Mutating a minibinder against NifW

The starting design is a 93-residue helical minibinder that lays its first and third helices against a helix of its target, the nitrogen fixation protein NifW from Gammaproteobacteria. Its N-terminus reaches into a neighbouring, largely hydrophobic patch.

Target sequence: MTHVSHGSLAKHKPSTLEHIAQLENMTEVLAYLEIDADRSFVEAHQQQLMRRFNGYLILSKADDWFSCRRALKNAYCRIQRTNTNLQTGRQACRGCTSCERR

Starting design: FLSEITRLILLEVAQETVDEYREYVKKRGISSREDRLALREEVLPSMEIRLREKLKSSGLEGESESAIEEMIEIVRFVFEQMIDEDEEEADDN

The binder's third helix follows the target from Q47 to L59, while its first helix meets target L17 and I58. All structures and outcomes here are computed predictions, with nothing measured at the bench. Each mutant is made from, and compared with, the parent, meaning the best design up to that point.

I74N puts a polar amide in the binder's third helix, where the isoleucine rests against target R51 and N54. The mutant is far less likely to bind, by the model, and cannot be placed reliably on the target. The likely cost is the loss of a nonpolar side chain from the middle of the interface.

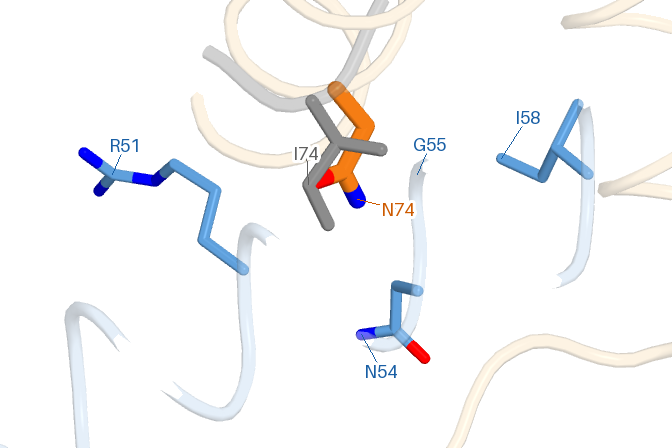
Binder mutation I74N, with the old side chain in gray, the new one in orange and target R51, N54, G55 and I58 in blue. Dashes in these pictures mark polar contacts in a single prediction; some don't hold up in repeat predictions, and the text doesn't count them.

L11F enlarges a first-helix leucine that touches target I58. It ranks about the same, and the parent is kept. The ring holds I58 and reaches target K61, while binder F1 loses target L23 and N25, and binder E4 is no longer near the like-charged target E18. These changes may offset one another.

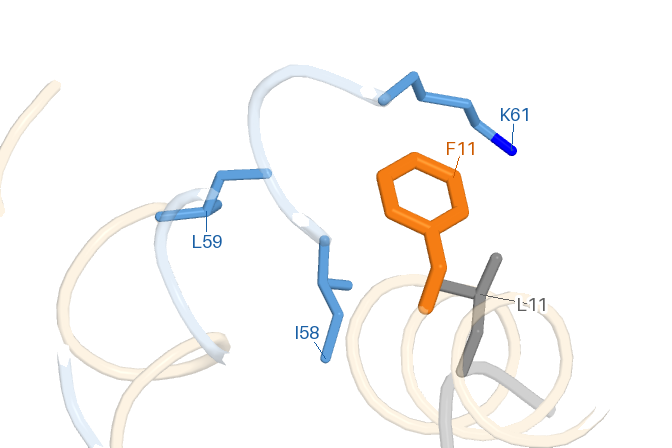
L11F beside target I58, L59 and K61.

E73W replaces a third-helix glutamate that lies against target R51. The model sees no real difference, so the glutamate stays. Tryptophan touches R51 too, suggesting that this contact does not need a negative charge. Binder F1 again loses target L23 and N25.

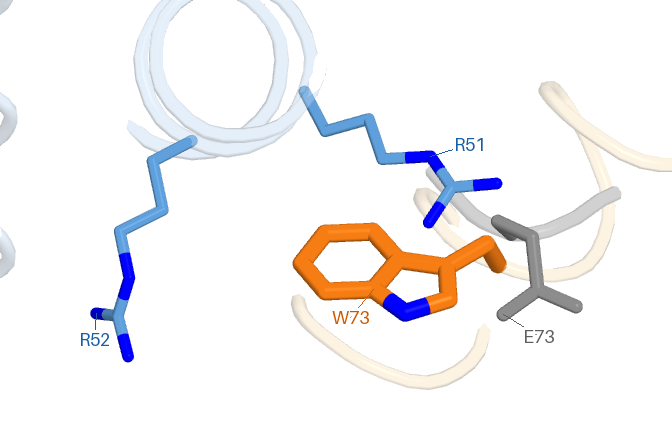
E73W with target R51 and R52.

E70V removes a third-helix glutamate that hydrogen-bonds to target Q47 and lies against target R51, forming a salt bridge with it. The result is a predicted loss. Valine only grazes target M50. New links appear from binder R7 to target N54 and from binder E73 to R51, but apparently do not make up for the glutamate's polar contacts.

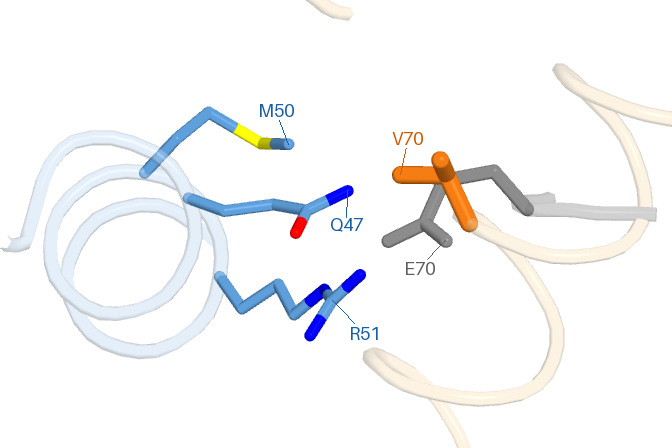
E70V with target Q47, M50 and R51.

E70W puts a large aromatic ring in place of the same partner of target Q47 and R51. This mutant ranks worse. Tryptophan reaches target M50 and R51 without the hydrogen bond or salt bridge, and binder F1 loses target N25 and M50. Bulk seems a poor substitute for charge pairing here.

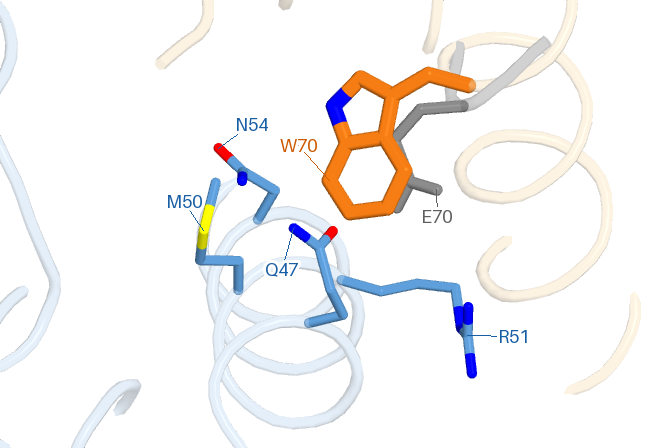
E70W among target Q47, M50, R51 and N54.

L10K introduces a positive charge in the first helix, where the leucine contacts target I58. It underperforms badly in silico, and no dependable bound arrangement emerges. Lysine probably breaks up the hydrophobic cover around I58, since its charge is costly to shield from water.

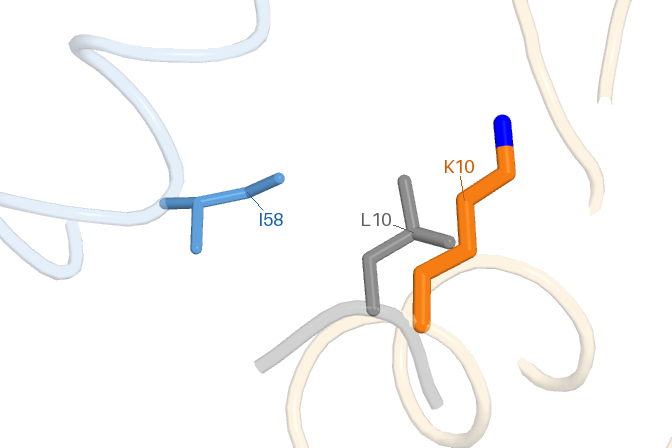
L10K laid onto the parent's pose, next to target I58.

E70L offers a medium-sized aliphatic side chain where the glutamate engages target Q47 and R51. By the model, it is less likely to bind. Leucine just brushes target M50, and binder E73 loses R51. Binder F1 trades target N25 for I20 and A21. As with valine and tryptophan, the missing carboxylate is the simplest explanation.

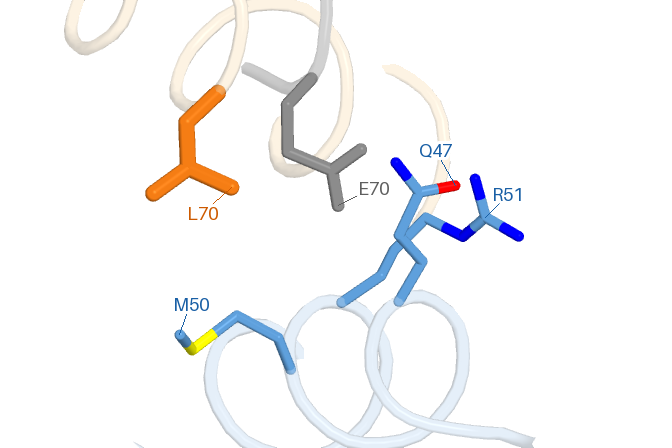
E70L near target Q47, M50 and R51.

I74L swaps the isoleucine against target R51 and N54 for its isomer. It ranks worse than the parent. Leucine keeps N54 but exchanges R51 for target I58. Binder E73 and F77 form new interactions with R51, while binder F1 gains target A21 and loses L23, N25 and M50. With hydrophobicity nearly unchanged, side-chain shape appears to matter at position 74.

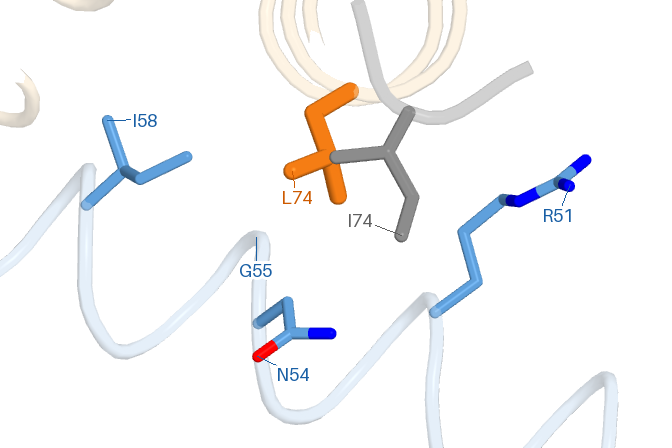
I74L with target R51, N54, G55 and I58.

V78F places an aromatic ring in the third helix, where valine meets target G55, I58 and L59. A large predicted loss follows, with no trustworthy placement of the binder. Glycine has no side chain and lets helices approach closely, so the ring may be too big for the space over G55.

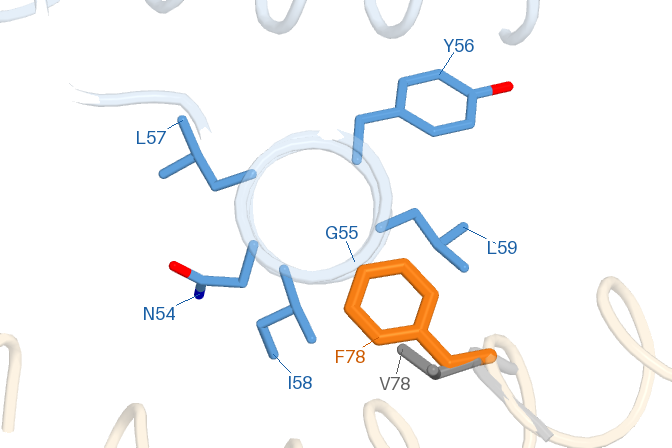
V78F superimposed on the parent's pose, with target residues N54 through L59.

R7L removes a positive charge from the first helix, where the arginine touches target L17 and I58. This mutant ranks far better and becomes the parent. Leucine keeps both contacts, while binder F1 gains target I20 and binder E4 gains L17. Both partners of position 7 are hydrophobic, so leucine plausibly supplies the packing without bringing a charge between them.

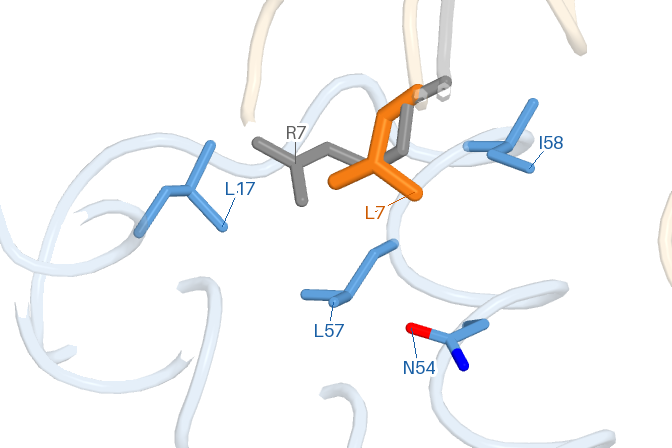
R7L with target L17, N54, L57 and I58.

V78Y, made on the R7L parent, sets a tyrosine where valine contacts target G55, I58 and L59. The model finds it far less likely to bind and settles on no convincing complex. As with phenylalanine, crowding is the probable cause.

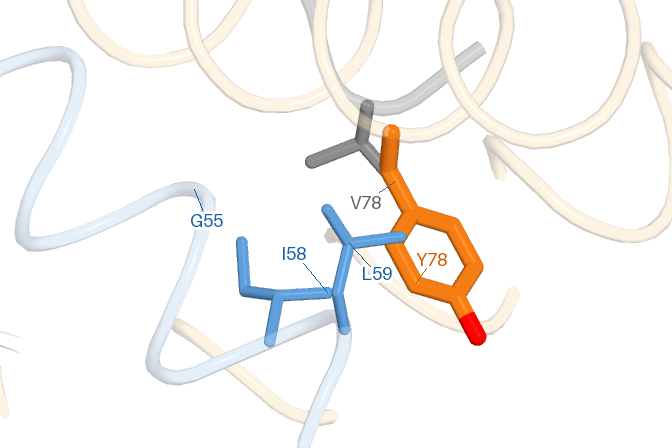
V78Y laid onto the parent's pose, beside target G55, I58 and L59.

V78P replaces that valine, over target G55, I58 and L59, with a cyclic residue of similar size. It underperforms by a wide margin in silico. Proline keeps I58 and L59 but loses G55. It also lacks a backbone amide hydrogen, so it may distort the binder's third helix.

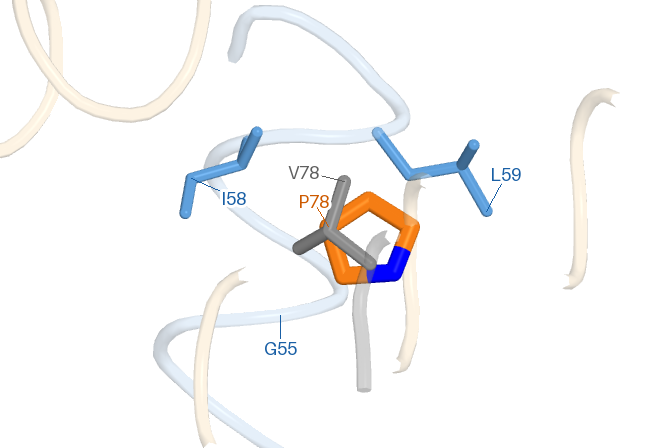
V78P with target G55, I58 and L59.

V78L adds a single carbon to the side chain facing target G55, I58 and L59. The predicted loss is large. Leucine touches the same residues, so the contacts alone do not explain it. Together with the aromatic mutants, it suggests a site with little room for anything larger than valine.

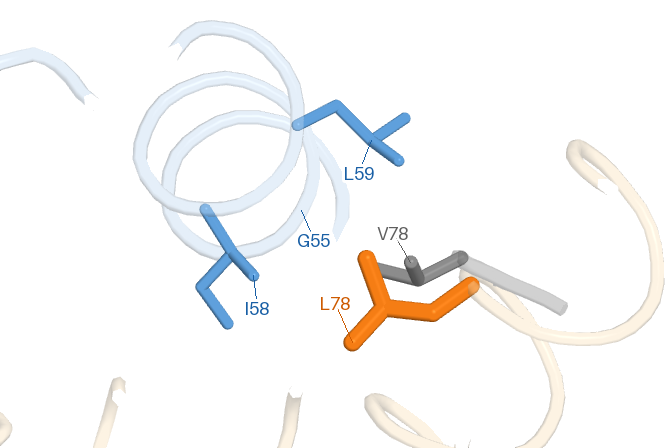
V78L facing target G55, I58 and L59.

I74H brings an imidazole ring to the position where isoleucine meets target R51 and N54. It ranks far worse, and the binder's position becomes uncertain. The site seems to need nonpolar character above all and isoleucine's shape as well, since histidine and asparagine both cost more than leucine.

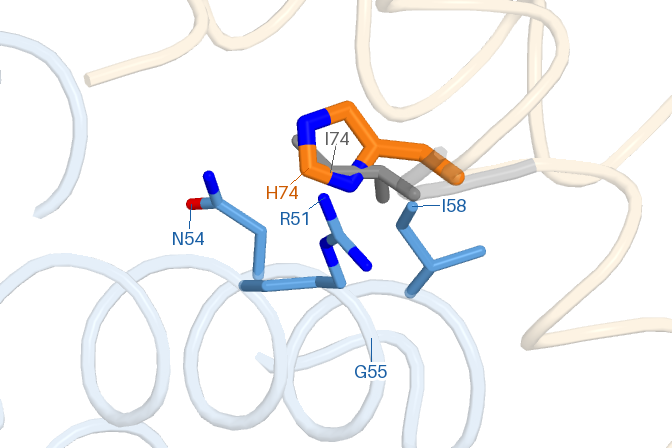
I74H among target R51, N54, G55 and I58.

E70K reverses the charge of the glutamate that, in this parent too, forms a salt bridge with target R51. The mutant underperforms in silico. Lysine makes only glancing contact with target Q47, and binder E73 loses R51. Repulsion may contribute, but the lost salt bridge is what every mutation at position 70 shares.

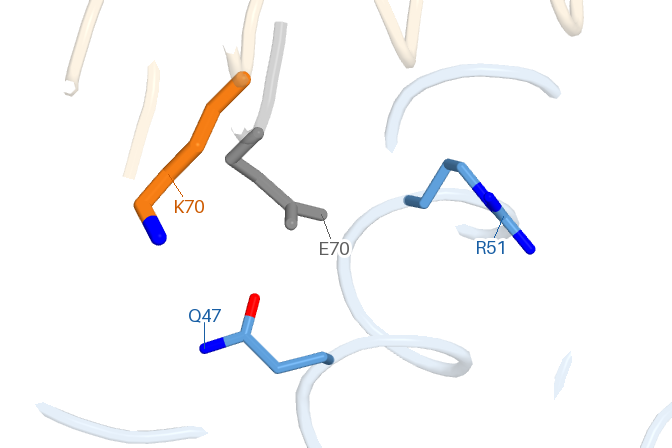
E70K near target Q47 and R51.

L2D puts an acid in the binder's N-terminal loop, where leucine leans on target N54. By the model, binding becomes far less likely, and no reliable complex is found. The short, charged aspartate probably cannot supply the packing that helps seat this end of the binder.

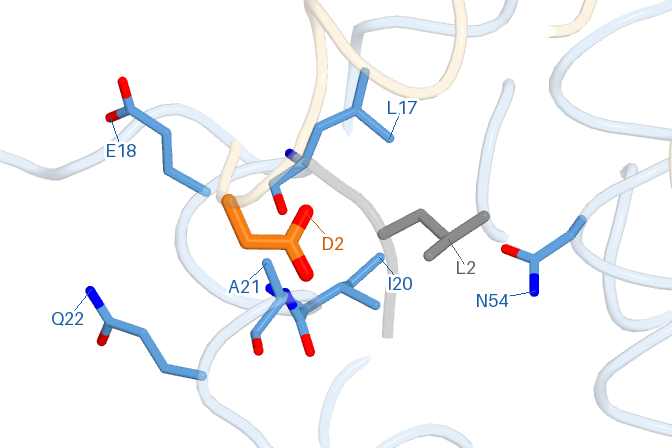
L2D overlaid on the parent's pose, with target L17, E18, I20, A21, Q22 and N54.

F77K substitutes lysine for a third-helix phenylalanine that lies across target R52, G55 and Y56. This brings a large predicted loss, and the model cannot place the binder with any certainty. Lysine presumably gives up the ring's broad contact while setting a positive charge near R52.

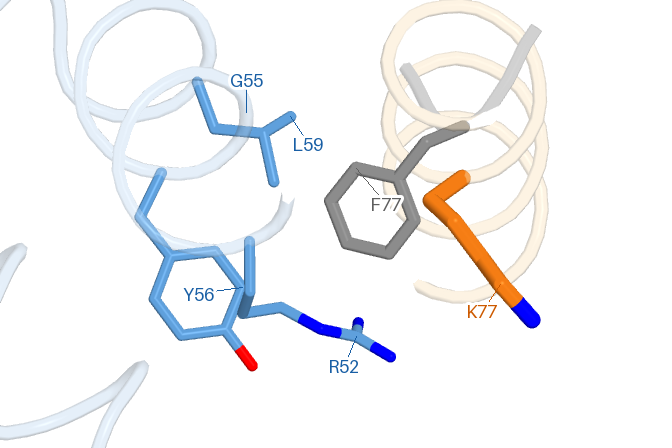
F77K with target R52, G55, Y56 and L59.

F1M puts a flexible side chain at the N-terminus, where the parent's phenylalanine touches target I20, A21, N25, M26, V29 and M50. It outperforms the parent in silico and is carried forward alongside R7L. Methionine keeps those contacts and adds target L23, and its backbone hydrogen-bonds to the backbones of A21 and L23, although binder L7 loses target L17. The slimmer side chain may let the terminus settle close enough to form these bonds.

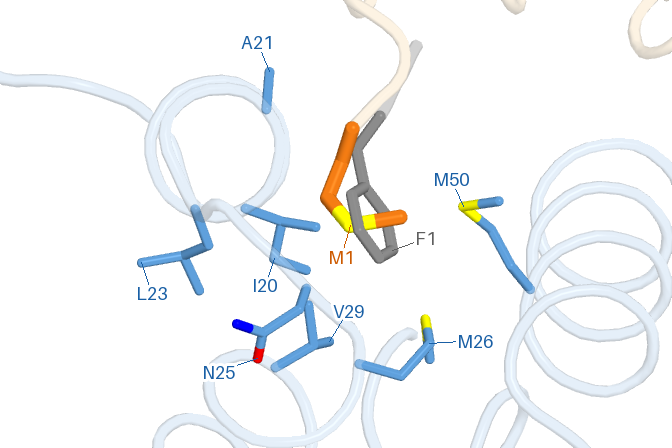
F1M among target I20, A21, L23, N25, M26, V29 and M50.

R36F changes an arginine in the binder's second helix that has no consistent contact with the target. The mutant ranks far worse, with no well-defined binding mode. Interface contacts do not account for this; an effect on the binder's own fold is one possibility.

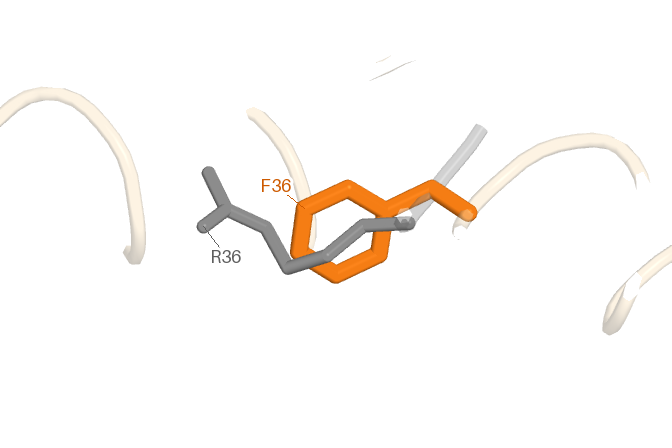
R36F laid onto the parent's pose, with no target residue close enough to be drawn.

The best design overall is R7L+F1M, which ranks far better than the starting design and has a confidently predicted interface.

Final design: MLSEITLLILLEVAQETVDEYREYVKKRGISSREDRLALREEVLPSMEIRLREKLKSSGLEGESESAIEEMIEIVRFVFEQMIDEDEEEADDN

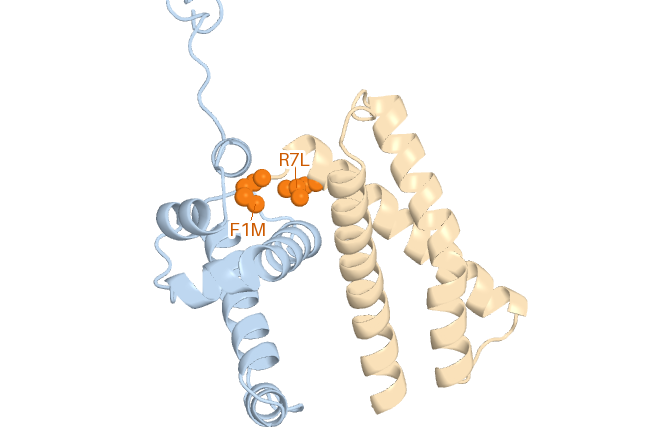
The final complex, with the target in pale blue, the binder in pale orange and the changed side chains, M1 and L7, as orange spheres.

Against NifW, the predictions favor a closely fitted hydrophobic face along the target helix from R51 to L59. On the binder's third helix, that means isoleucine at 74 against target R51 and N54, phenylalanine at 77 across R52, G55 and Y56, and a compact valine at 78 over G55, I58 and L59. On the first helix, leucines at 7, 10 and 11 gather around target I58. At the N-terminus, the model prefers methionine at 1, with backbone hydrogen bonds to target A21 and L23, followed by leucine at 2. The charge most clearly worth keeping at the interface is binder E70, paired with target R51.

The predictions disfavor charged side chains at binder positions 2, 7, 10 and 77, polar or differently branched ones at 74, and larger residues or proline at 78. Positions 11 and 73 each accept an aromatic residue without predicted benefit, while position 36 shows that a mutation away from the interface can still be costly.